# Antibody Fv variants against a DUF3349 domain-containing protein from Pseudomonadota

Target sequence: MSDSSAGHRLAAIALLQVFPSRQHVPWLTDRLDPELEKPFIGYQAAMALLQAVRSLPSADCELLKSEIARAHELASRNPHDPPRIAALEYALQELKVKCG

Starting Fv, with each chain numbered sequentially: VH: QVQLVQSGAEVKKPGASVKVSCKASGYSFIFSDFHWVRQAPGQGLEWMGTINLIVGFTNYAQKFQGRVSMTRDTSTSTVYMELSSLRYEDTAVYYCARGGEPDPDDDNPYAFFGFQYWGQGTLVTVSS VL: QSVLTQPASVSGSPGQSITISCTGTSSISFDYYYASWYQQHPGKAPKLMIYEFSKRPSGVSSRFSGSKSGNTASLTISGLQAEDEADYYCFSTRGLDDYVFGGGTKLTVL

Folding the sequences together gives this model.
């Protein structure tokens, strides 16, 4: 997974945007590290995290809170990539409404 | 080839709302965001906001925050822009636009930064 | 008020070369963000001419070229033709969710 091509990582993200999976939330979060992932792929991973907030059951709220907060911290290491930060802040707001 | 086809011209009174549609047909890059851009008569281009077709994430220019709502219907590949509390200065041609396909390996966060596909435009006239 | 500054108008004769500039103010950095250029004829939708400062989409004449120097992007049209008479817009971002067009440049071919 970590050694896969950009095209393979993007294809995985496309699936996770449609079919969110608890098991892949940490992998999506890692895509938000600007030292480890390309900006376009990181943006699409943020979109997949937003879909996970919308789709995963309330039982996953603690995982989602911790991992999306971690994703936001990772993305904030590069202040010159605002779309990822904006997407994650939107996800945090939806998470607060859903999970308290 | 991607085509963006917009709904027809509208005449509205001040205070009303208008909803413009933009249907994408042909091959579509699923990760591209759709943008709305308007142009008042004799004026330049003005970006209004973006919507992602699949996820539905929206981002609005500050000027339009509170008056604009962008939505989509994934089953028909259609995006919508609704502008409320219309004023005379909202008279404009409203365009939808979409970027091309970025290189996922590029290190620049805006590596492919251009609206390759444009709708034909929708004239909205606000008149009493 | 536009944060991308373009001249209001430029003119040239058929066969000449002209250059249209687009200079970012303090809130726009071409070290981080690309610019693109659009041509618009009256009554028509804009057409993408240049993206990523200097790349030309398929179907755009090689007479159109783009460059960047410091915080100024430039569109150059060589071999000027009557059909090049149009409005030209640069486009970029201030970063956080704030995309912006330049004010536009009217090109007249005399």
């Amino acid at each position: 997974m970590s050694d896969s091509s950009a095209g393979h990582r993007l294809a995985a993200i496309a699936l996770l945007q449609v079919f969110p999976s608890r098991q892949h939330v940490p992998w999506l979060t890692d895509r938000l590290d600007p030292e480890l992932e390309k900006p376009f792929i990181g943006y699409q991973a943020a979109m997949a995290l937003l879909q996970a907030v919308r789709s995963l059951p309330s039982a996953d709220c603690e995982l989602l809170k911790s991992e999306i907060a971690r994703a936001h911290e990772l993305a904030s290491r590069n202040p010159h990539d605002p779309p990822r930060i904006a997407a994650l802040e939107y996800a945090l707001q939806e998470l607060k409404v859903k999970c308290g | 080839q991607v085509q963006l086809v917009q709904s027809g011209a509208e005449v509205k009174k001040p205070g009303a709302s208008v909803k413009v549609s933009c249907k994408a047909s042909g091959y579509s890059f699923i990760f591209s965001d759709f943008h709305w851009v308007r142009q008042a008569p004799g004026q330049g281009l003005e970006w209004m906001g973006t919507i992602n077709l699949i996820v539905g994430f929206t981002n609005y220019a500050q000027k339009f925050q509170g008056r604009v709502s962008m939505t989509r219907d994934t089953s028909t590949s259609t995006v919508y822009m609704e502008l409320s509390s219309l004023r005379y200065e909202d008279t404009a041609v409203y365009y939808c636009a979409r970027g091309g396909e970025p290189d996922p390996d590029d290190d620049n966060p805006y590596a492919f930064f251009g609206f390759q596909y444009w709708g034909q435009g929708t004239l909205v006239t606000v008149s009493s | 008020q536009s944060v991308l500054t373009q001249p209001a108008s430029v003119s040239g004769s058929p066969g000449q070369s002209i250059t249209i500039s687009c200079t970012g103010t303090s809130s726009i950095s071409f070290d981080y963000y690309y610019a693109s250029w659009y041509q618009q004829h009256p009554g028509k939708a804009p057409k993408l001419m240049i993206y990523e400062f200097s790349k030309r989409p398929s179907g755009v004449s090689s007479r159109f070229s783009g460059s960047k120097s410091g915080n100024t992007a430039s569109l150059t049209i060589s071999g000027l033709q009557a059909e090049d008479e149009a409005d030209y817009y640069c486009f970029s971002t201030r970063g956080l969710d704030d995309y912006v067009f330049g004010g536009g440049t009217k090109l007249t071919v005399l």

All structures and changes in binding described here are computational predictions, and none has been confirmed by measurement.

## Heavy-chain S32A and I54L

With heavy-chain S32A and I54L, predicted binding is improved. In CDR-H2, I54 has no stable contact, whereas leucine reaches the target's helical A14 and V18. Position 32, in CDR-H1, stays off the target, and heavy-chain F112 gains contact with target F40. The new nonpolar packing is a plausible cause, although neither mutation is tested alone. This variant becomes the incumbent.

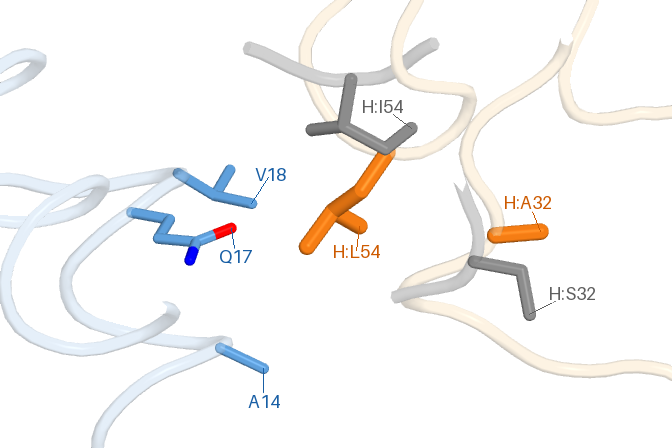
Heavy-chain I54L and S32A near target A14, Q17 and V18, with old side chains gray, new ones orange and target residues blue. These views use one predicted model apiece and draw its polar contacts as dashes; a bond that most other predictions lack is treated as absent in the text.

## Heavy-chain Y110L and light-chain Y34F

Pairing heavy-chain Y110L with light-chain Y34F reduces predicted binding. In CDR-H3, Y110 rests against target P83, while leucine lies against F40 and Y43 instead. In CDR-L1, removing the Y34 hydroxyl eliminates a hydrogen bond to the backbone of target H80. Either change could loosen the hold on this target loop and the adjoining helix.

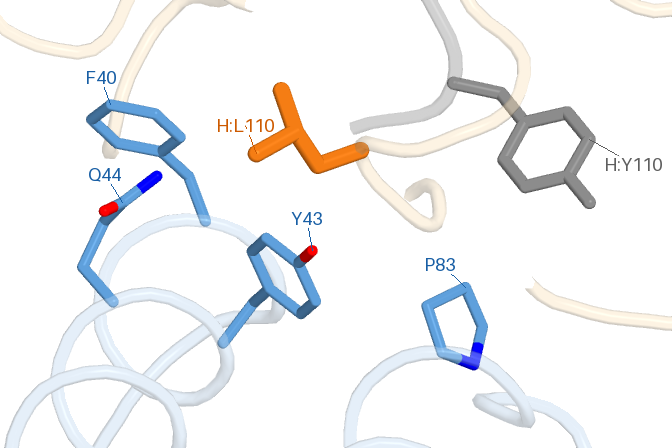
Heavy-chain Y110L with target F40, Y43, Q44 and P83.

## Heavy-chain F31Y and F57M

Heavy-chain F31Y and F57M together greatly reduce predicted binding. Tyrosine 31 keeps target F40 and Q44, adding a backbone hydrogen bond with the latter, but gives up L10, A14 and Q17. Methionine 57 retains target M47 and Y90 and trades R54 for A87, and the pose shifts. The added hydroxyl may suit the L10–A14 surface poorly, or the flexible methionine may be a poor substitute for a ring.

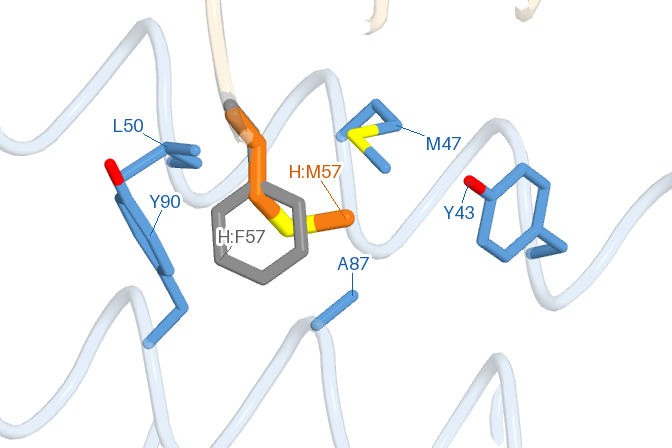
Heavy-chain F57M with target Y43, M47, L50, A87 and Y90, the old binder superposed on the new pose.

## Heavy-chain L54Y and F112L

The variant carrying heavy-chain L54Y and F112L shows sharply reduced predicted binding. In the incumbent, L54 meets target A14 and V18, and F112 meets F40 and Y43. The variant cannot be placed reliably on the target, so crowding by tyrosine and lost aromatic packing remain conjectures.

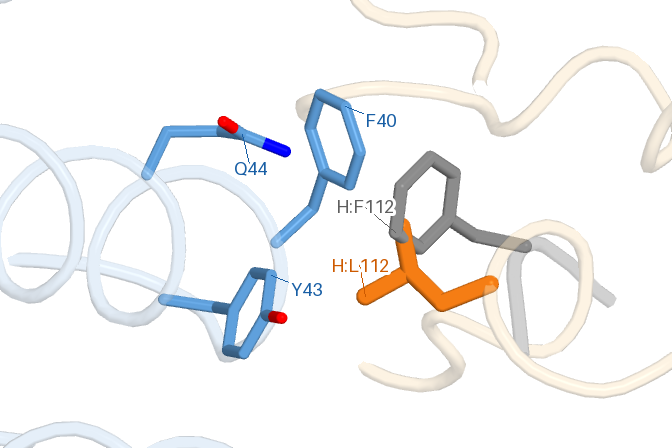
Heavy-chain F112L with target F40, Y43 and Q44.

## Heavy-chain V55T

On its own, heavy-chain V55T greatly reduces predicted binding. Valine contacts target Q17, V18 and Q51, but threonine keeps only Q17, and heavy-chain F112 loses target F40. Exchanging a methyl for a hydroxyl preserves shape while adding polarity, which may weaken packing in this background.

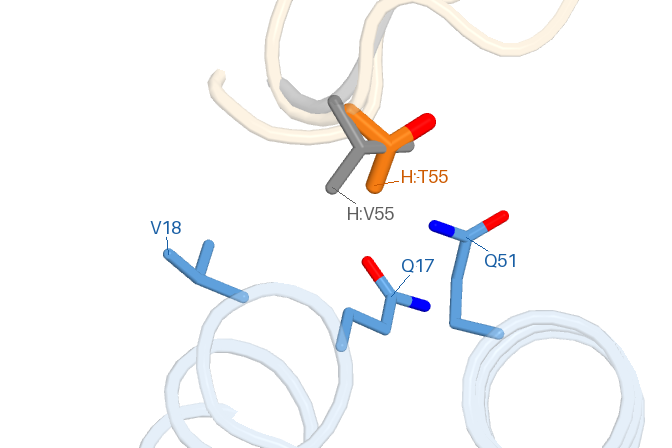
Heavy-chain V55T with target Q17, V18 and Q51.

## Heavy-chain F57L

Predicted binding is reduced by heavy-chain F57L. Leucine preserves contact with target M47 and R54 but meets Q51 in place of Y90. Farther away, heavy-chain P104 loses target L10 and I41. A broad ring probably bridges the helices bearing M47 and Y90 better than a shorter aliphatic group.

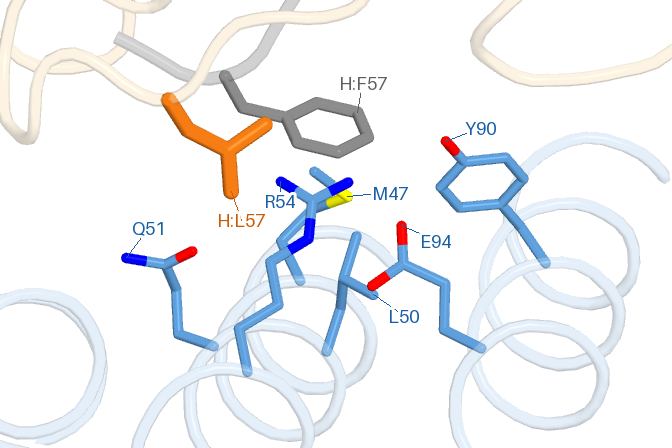
Heavy-chain F57L with target M47, L50, Q51, R54 and Y90.

## Heavy-chain N59I

Heavy-chain N59I leaves predicted binding essentially unchanged. This CDR-H2 asparagine only grazes target Y90, whereas isoleucine sits against it. Heavy-chain T58 also gains a backbone hydrogen bond with target R54, and light-chain L96 reaches M47. These additions bring no evident benefit, and N59 is retained.

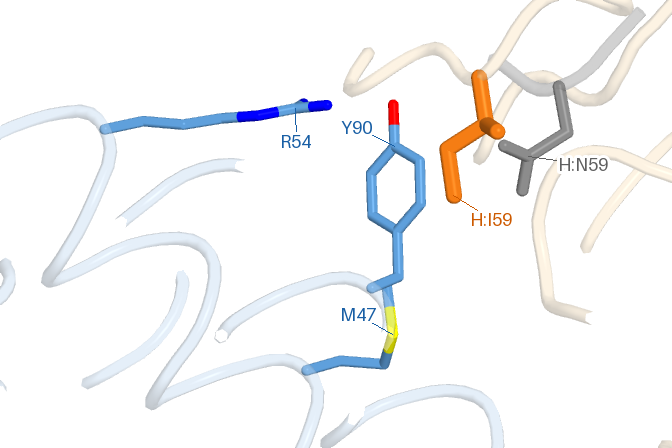
Heavy-chain N59I with target M47, R54 and Y90.

## Heavy-chain P109Y

With heavy-chain P109Y, predicted binding is greatly improved. The CDR-H3 proline touches only target P39. Tyrosine keeps that contact, extends to F40, Y43, D81 and P83, and forms a hydrogen bond with D81. Heavy-chain D105 gains a backbone hydrogen bond with target K38, although heavy-chain F31 loses F40. Tyrosine appears well matched to a site that offers aromatic and proline rings alongside a polar partner. This variant becomes the incumbent.

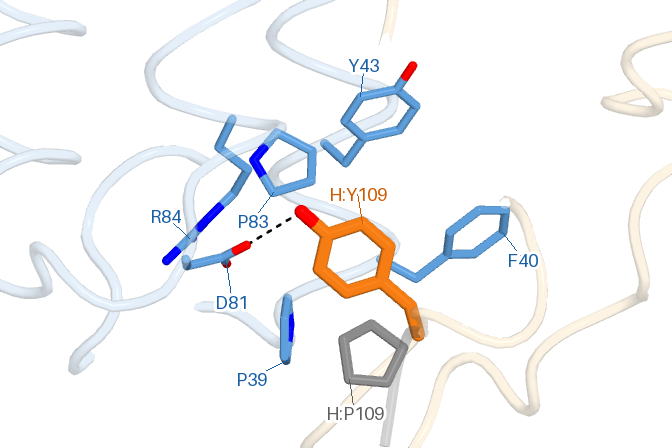
Heavy-chain P109Y with target P39, F40, Y43, D81 and P83.

## Heavy-chain N108F and Y109I

Combining heavy-chain N108F and Y109I strongly reduces predicted binding. Position 108 merely brushes target P39 as either residue. Isoleucine 109 retains target P39 and P83 but loses F40, Y43 and D81, including the hydrogen bond. Hydrophobicity alone seems unable to replace tyrosine's reach and hydroxyl, though N108F may share the cost.

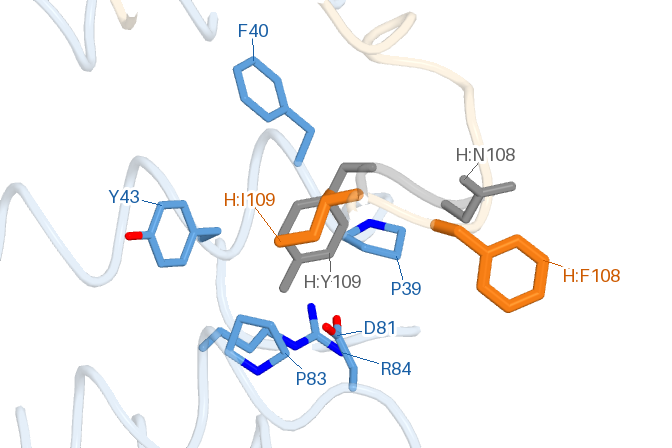
Heavy-chain Y109I and N108F with target P39, F40, Y43, D81 and P83.

## Heavy-chain F57L and Y109R

Predicted binding is greatly reduced when heavy-chain F57L accompanies Y109R. Arginine touches target P39 and D81 but forms no salt bridge and loses F40, Y43 and P83. The pose shifts, with leucine 57 keeping target M47 and L50 while exchanging R54 for A87 and Y90, and heavy-chain L54 and V55 losing contacts along target A14–V18. A positive charge near D81 apparently does not replace the ring, although F57L is already unfavorable alone.

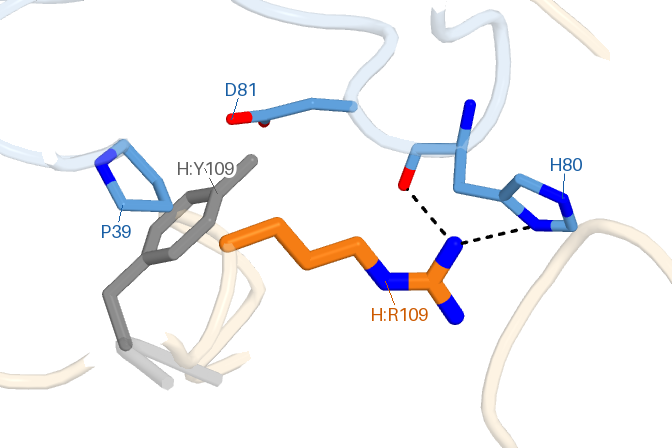
Heavy-chain Y109R with target P39, H80 and D81, the old binder superposed on the new pose.

## Heavy-chain V55T and light-chain L96F

Heavy-chain V55T together with light-chain L96F improves predicted binding. In CDR-L3, phenylalanine keeps leucine's contacts with target M47, A86, A87 and Y90 and adds L50, plausibly filling this hydrophobic surface more completely. Threonine 55 keeps target Q17 and trades V18 for Q51. Since V55T alone was strongly unfavorable earlier, either F96 outweighs its cost or the Y109 background accommodates it better. Both mutations enter the incumbent.

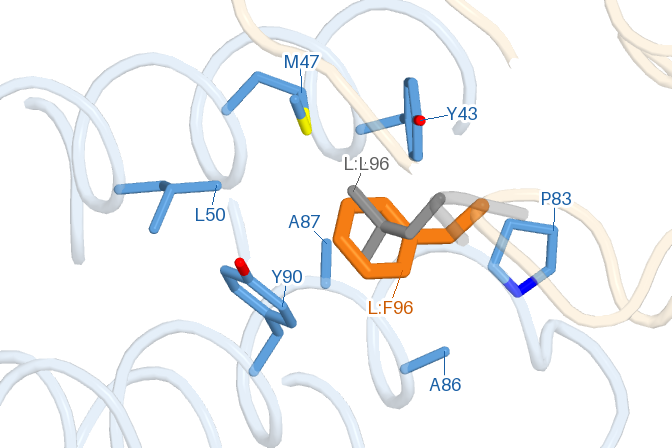
Light-chain L96F with target M47, L50, A86, A87 and Y90.

## Heavy-chain F113Y and light-chain Y34S

A large reduction in predicted binding follows heavy-chain F113Y with light-chain Y34S. Tyrosine 113, in CDR-H3, loses phenylalanine's contacts with target Y43 and P83. Serine 34 reaches neither the target H80 backbone nor P82, suggesting that a hydroxyl needs tyrosine's length to be useful here. Heavy-chain Y109 also loses target P83 and its hydrogen bond to D81, so these neighboring contacts may depend on one another.

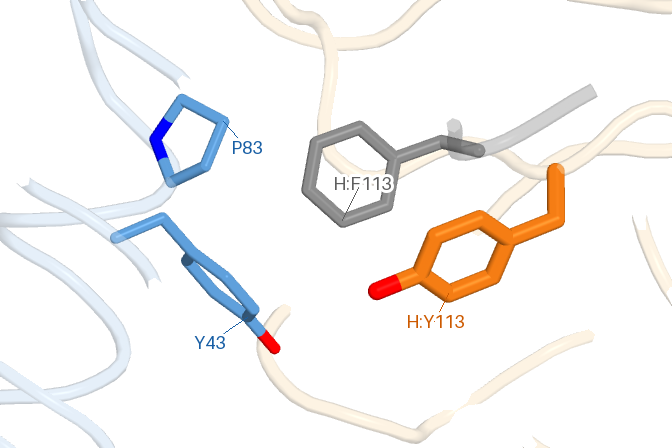
Heavy-chain F113Y with target Y43 and P83.

## Heavy-chain D106A and light-chain Y34F

With heavy-chain D106A and light-chain Y34F, predicted binding is reduced. Position 106 remains marginal to target K38 and P39. Phenylalanine 34 moves from target P82 to P83 and lacks the hydrogen bond to H80. That bond is lost in every Y34 variant, which suggests it matters, although each carries a second mutation.

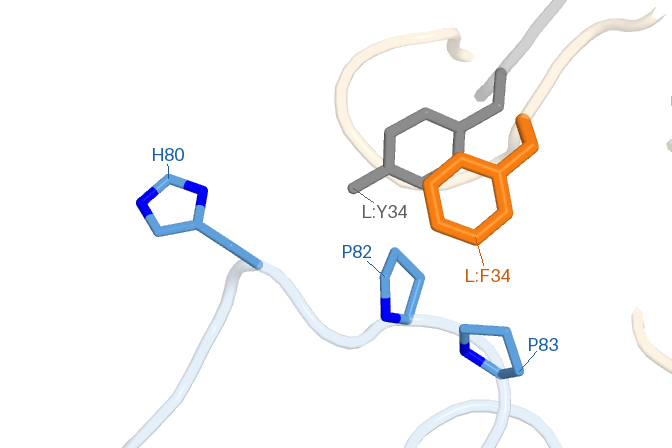
Light-chain Y34F with target H80, P82 and P83.

## Heavy-chain F31N and F115L

Heavy-chain F31N and F115L markedly reduce predicted binding. Asparagine 31 forms hydrogen bonds with target Q17 and Q44 but abandons L10 and A14. As with F31Y, new polar bonding seems not to repay lost hydrophobic contact. Position 115 has no stable target contact before or after, so any effect there is presumably indirect.

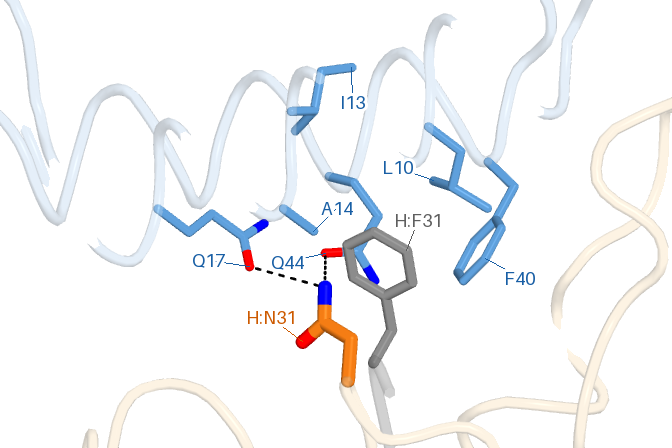
Heavy-chain F31N with target L10, A14, Q17 and Q44.

## Heavy-chain F113E and light-chain Y32F

For heavy-chain F113E with light-chain Y32F, predicted binding is greatly reduced. Glutamate loses target Y43 and P83, while light-chain position 32 only skims P82 in either form. Heavy-chain Y109 loses target Y43 and, again, its hydrogen bond to D81. Both replacements of F113 add polarity, so an unsubstituted ring may help support this cluster.

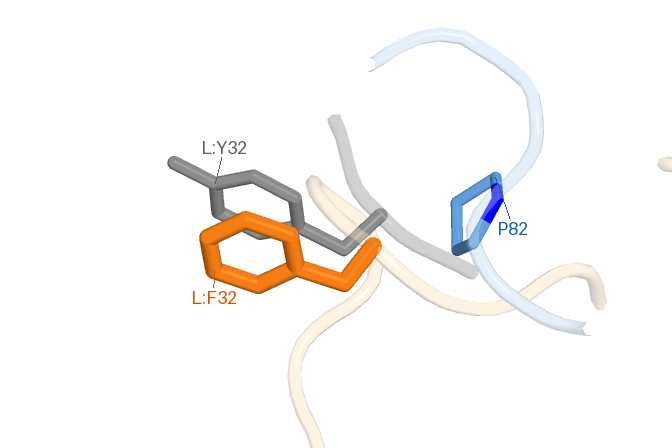
Light-chain Y32F with target P82.

## The resulting design

The best design carries heavy-chain S32A, I54L, V55T and P109Y and light-chain L96F. Its interface is confidently modelled, and its predicted binding is greatly improved over the start.

Final sequence: VH: QVQLVQSGAEVKKPGASVKVSCKASGYSFIFADFHWVRQAPGQGLEWMGTINLLTGFTNYAQKFQGRVSMTRDTSTSTVYMELSSLRYEDTAVYYCARGGEPDPDDDNYYAFFGFQYWGQGTLVTVSS VL: QSVLTQPASVSGSPGQSITISCTGTSSISFDYYYASWYQQHPGKAPKLMIYEFSKRPSGVSSRFSGSKSGNTASLTISGLQAEDEADYYCFSTRGFDDYVFGGGTKLTVL

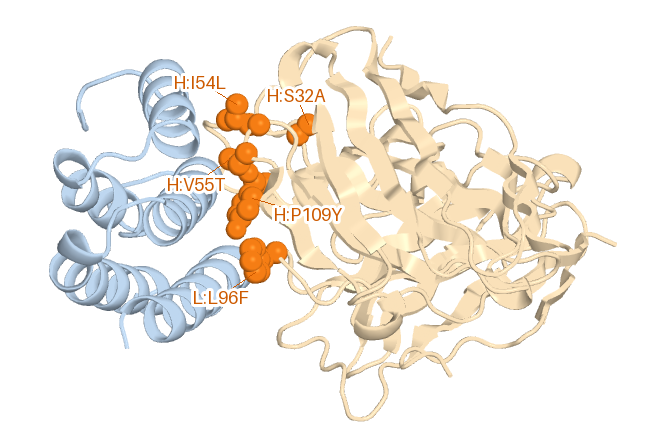
The final complex, with the target pale blue, the binder pale orange and side chains that differ from the start as orange spheres.

## What the target favors

The predictions favor aromatic side chains on the target's nonpolar helical surfaces, supplemented by hydrogen bonds to its loops. The clearest preference is for tyrosine at heavy-chain 109, spanning target P39, F40, Y43 and P83 while bonding to D81. Around it, heavy-chain Y110, F112 and F113 supply further rings, and light-chain Y34 reaches the target H80 backbone. Heavy-chain D105 and D107 engage target K38, and heavy-chain P102 and P104 add nonpolar contacts, although these residues are never varied.

Elsewhere, the favored arrangement places heavy-chain F31 against target L10 and A14, heavy-chain L54 against A14 and V18, and heavy-chain F57 and light-chain F96 against M47, L50 and Y90. Many of these preferences rest on paired mutations, and threonine at heavy-chain 55 is supported only alongside heavy-chain Y109 and light-chain F96.

The predictions argue against replacing the interface rings with aliphatic or charged groups, adding polarity at heavy-chain 31 or 113, and removing the hydroxyl of light-chain Y34. Extra hydrophobic contact at heavy-chain 59 offers no predicted gain.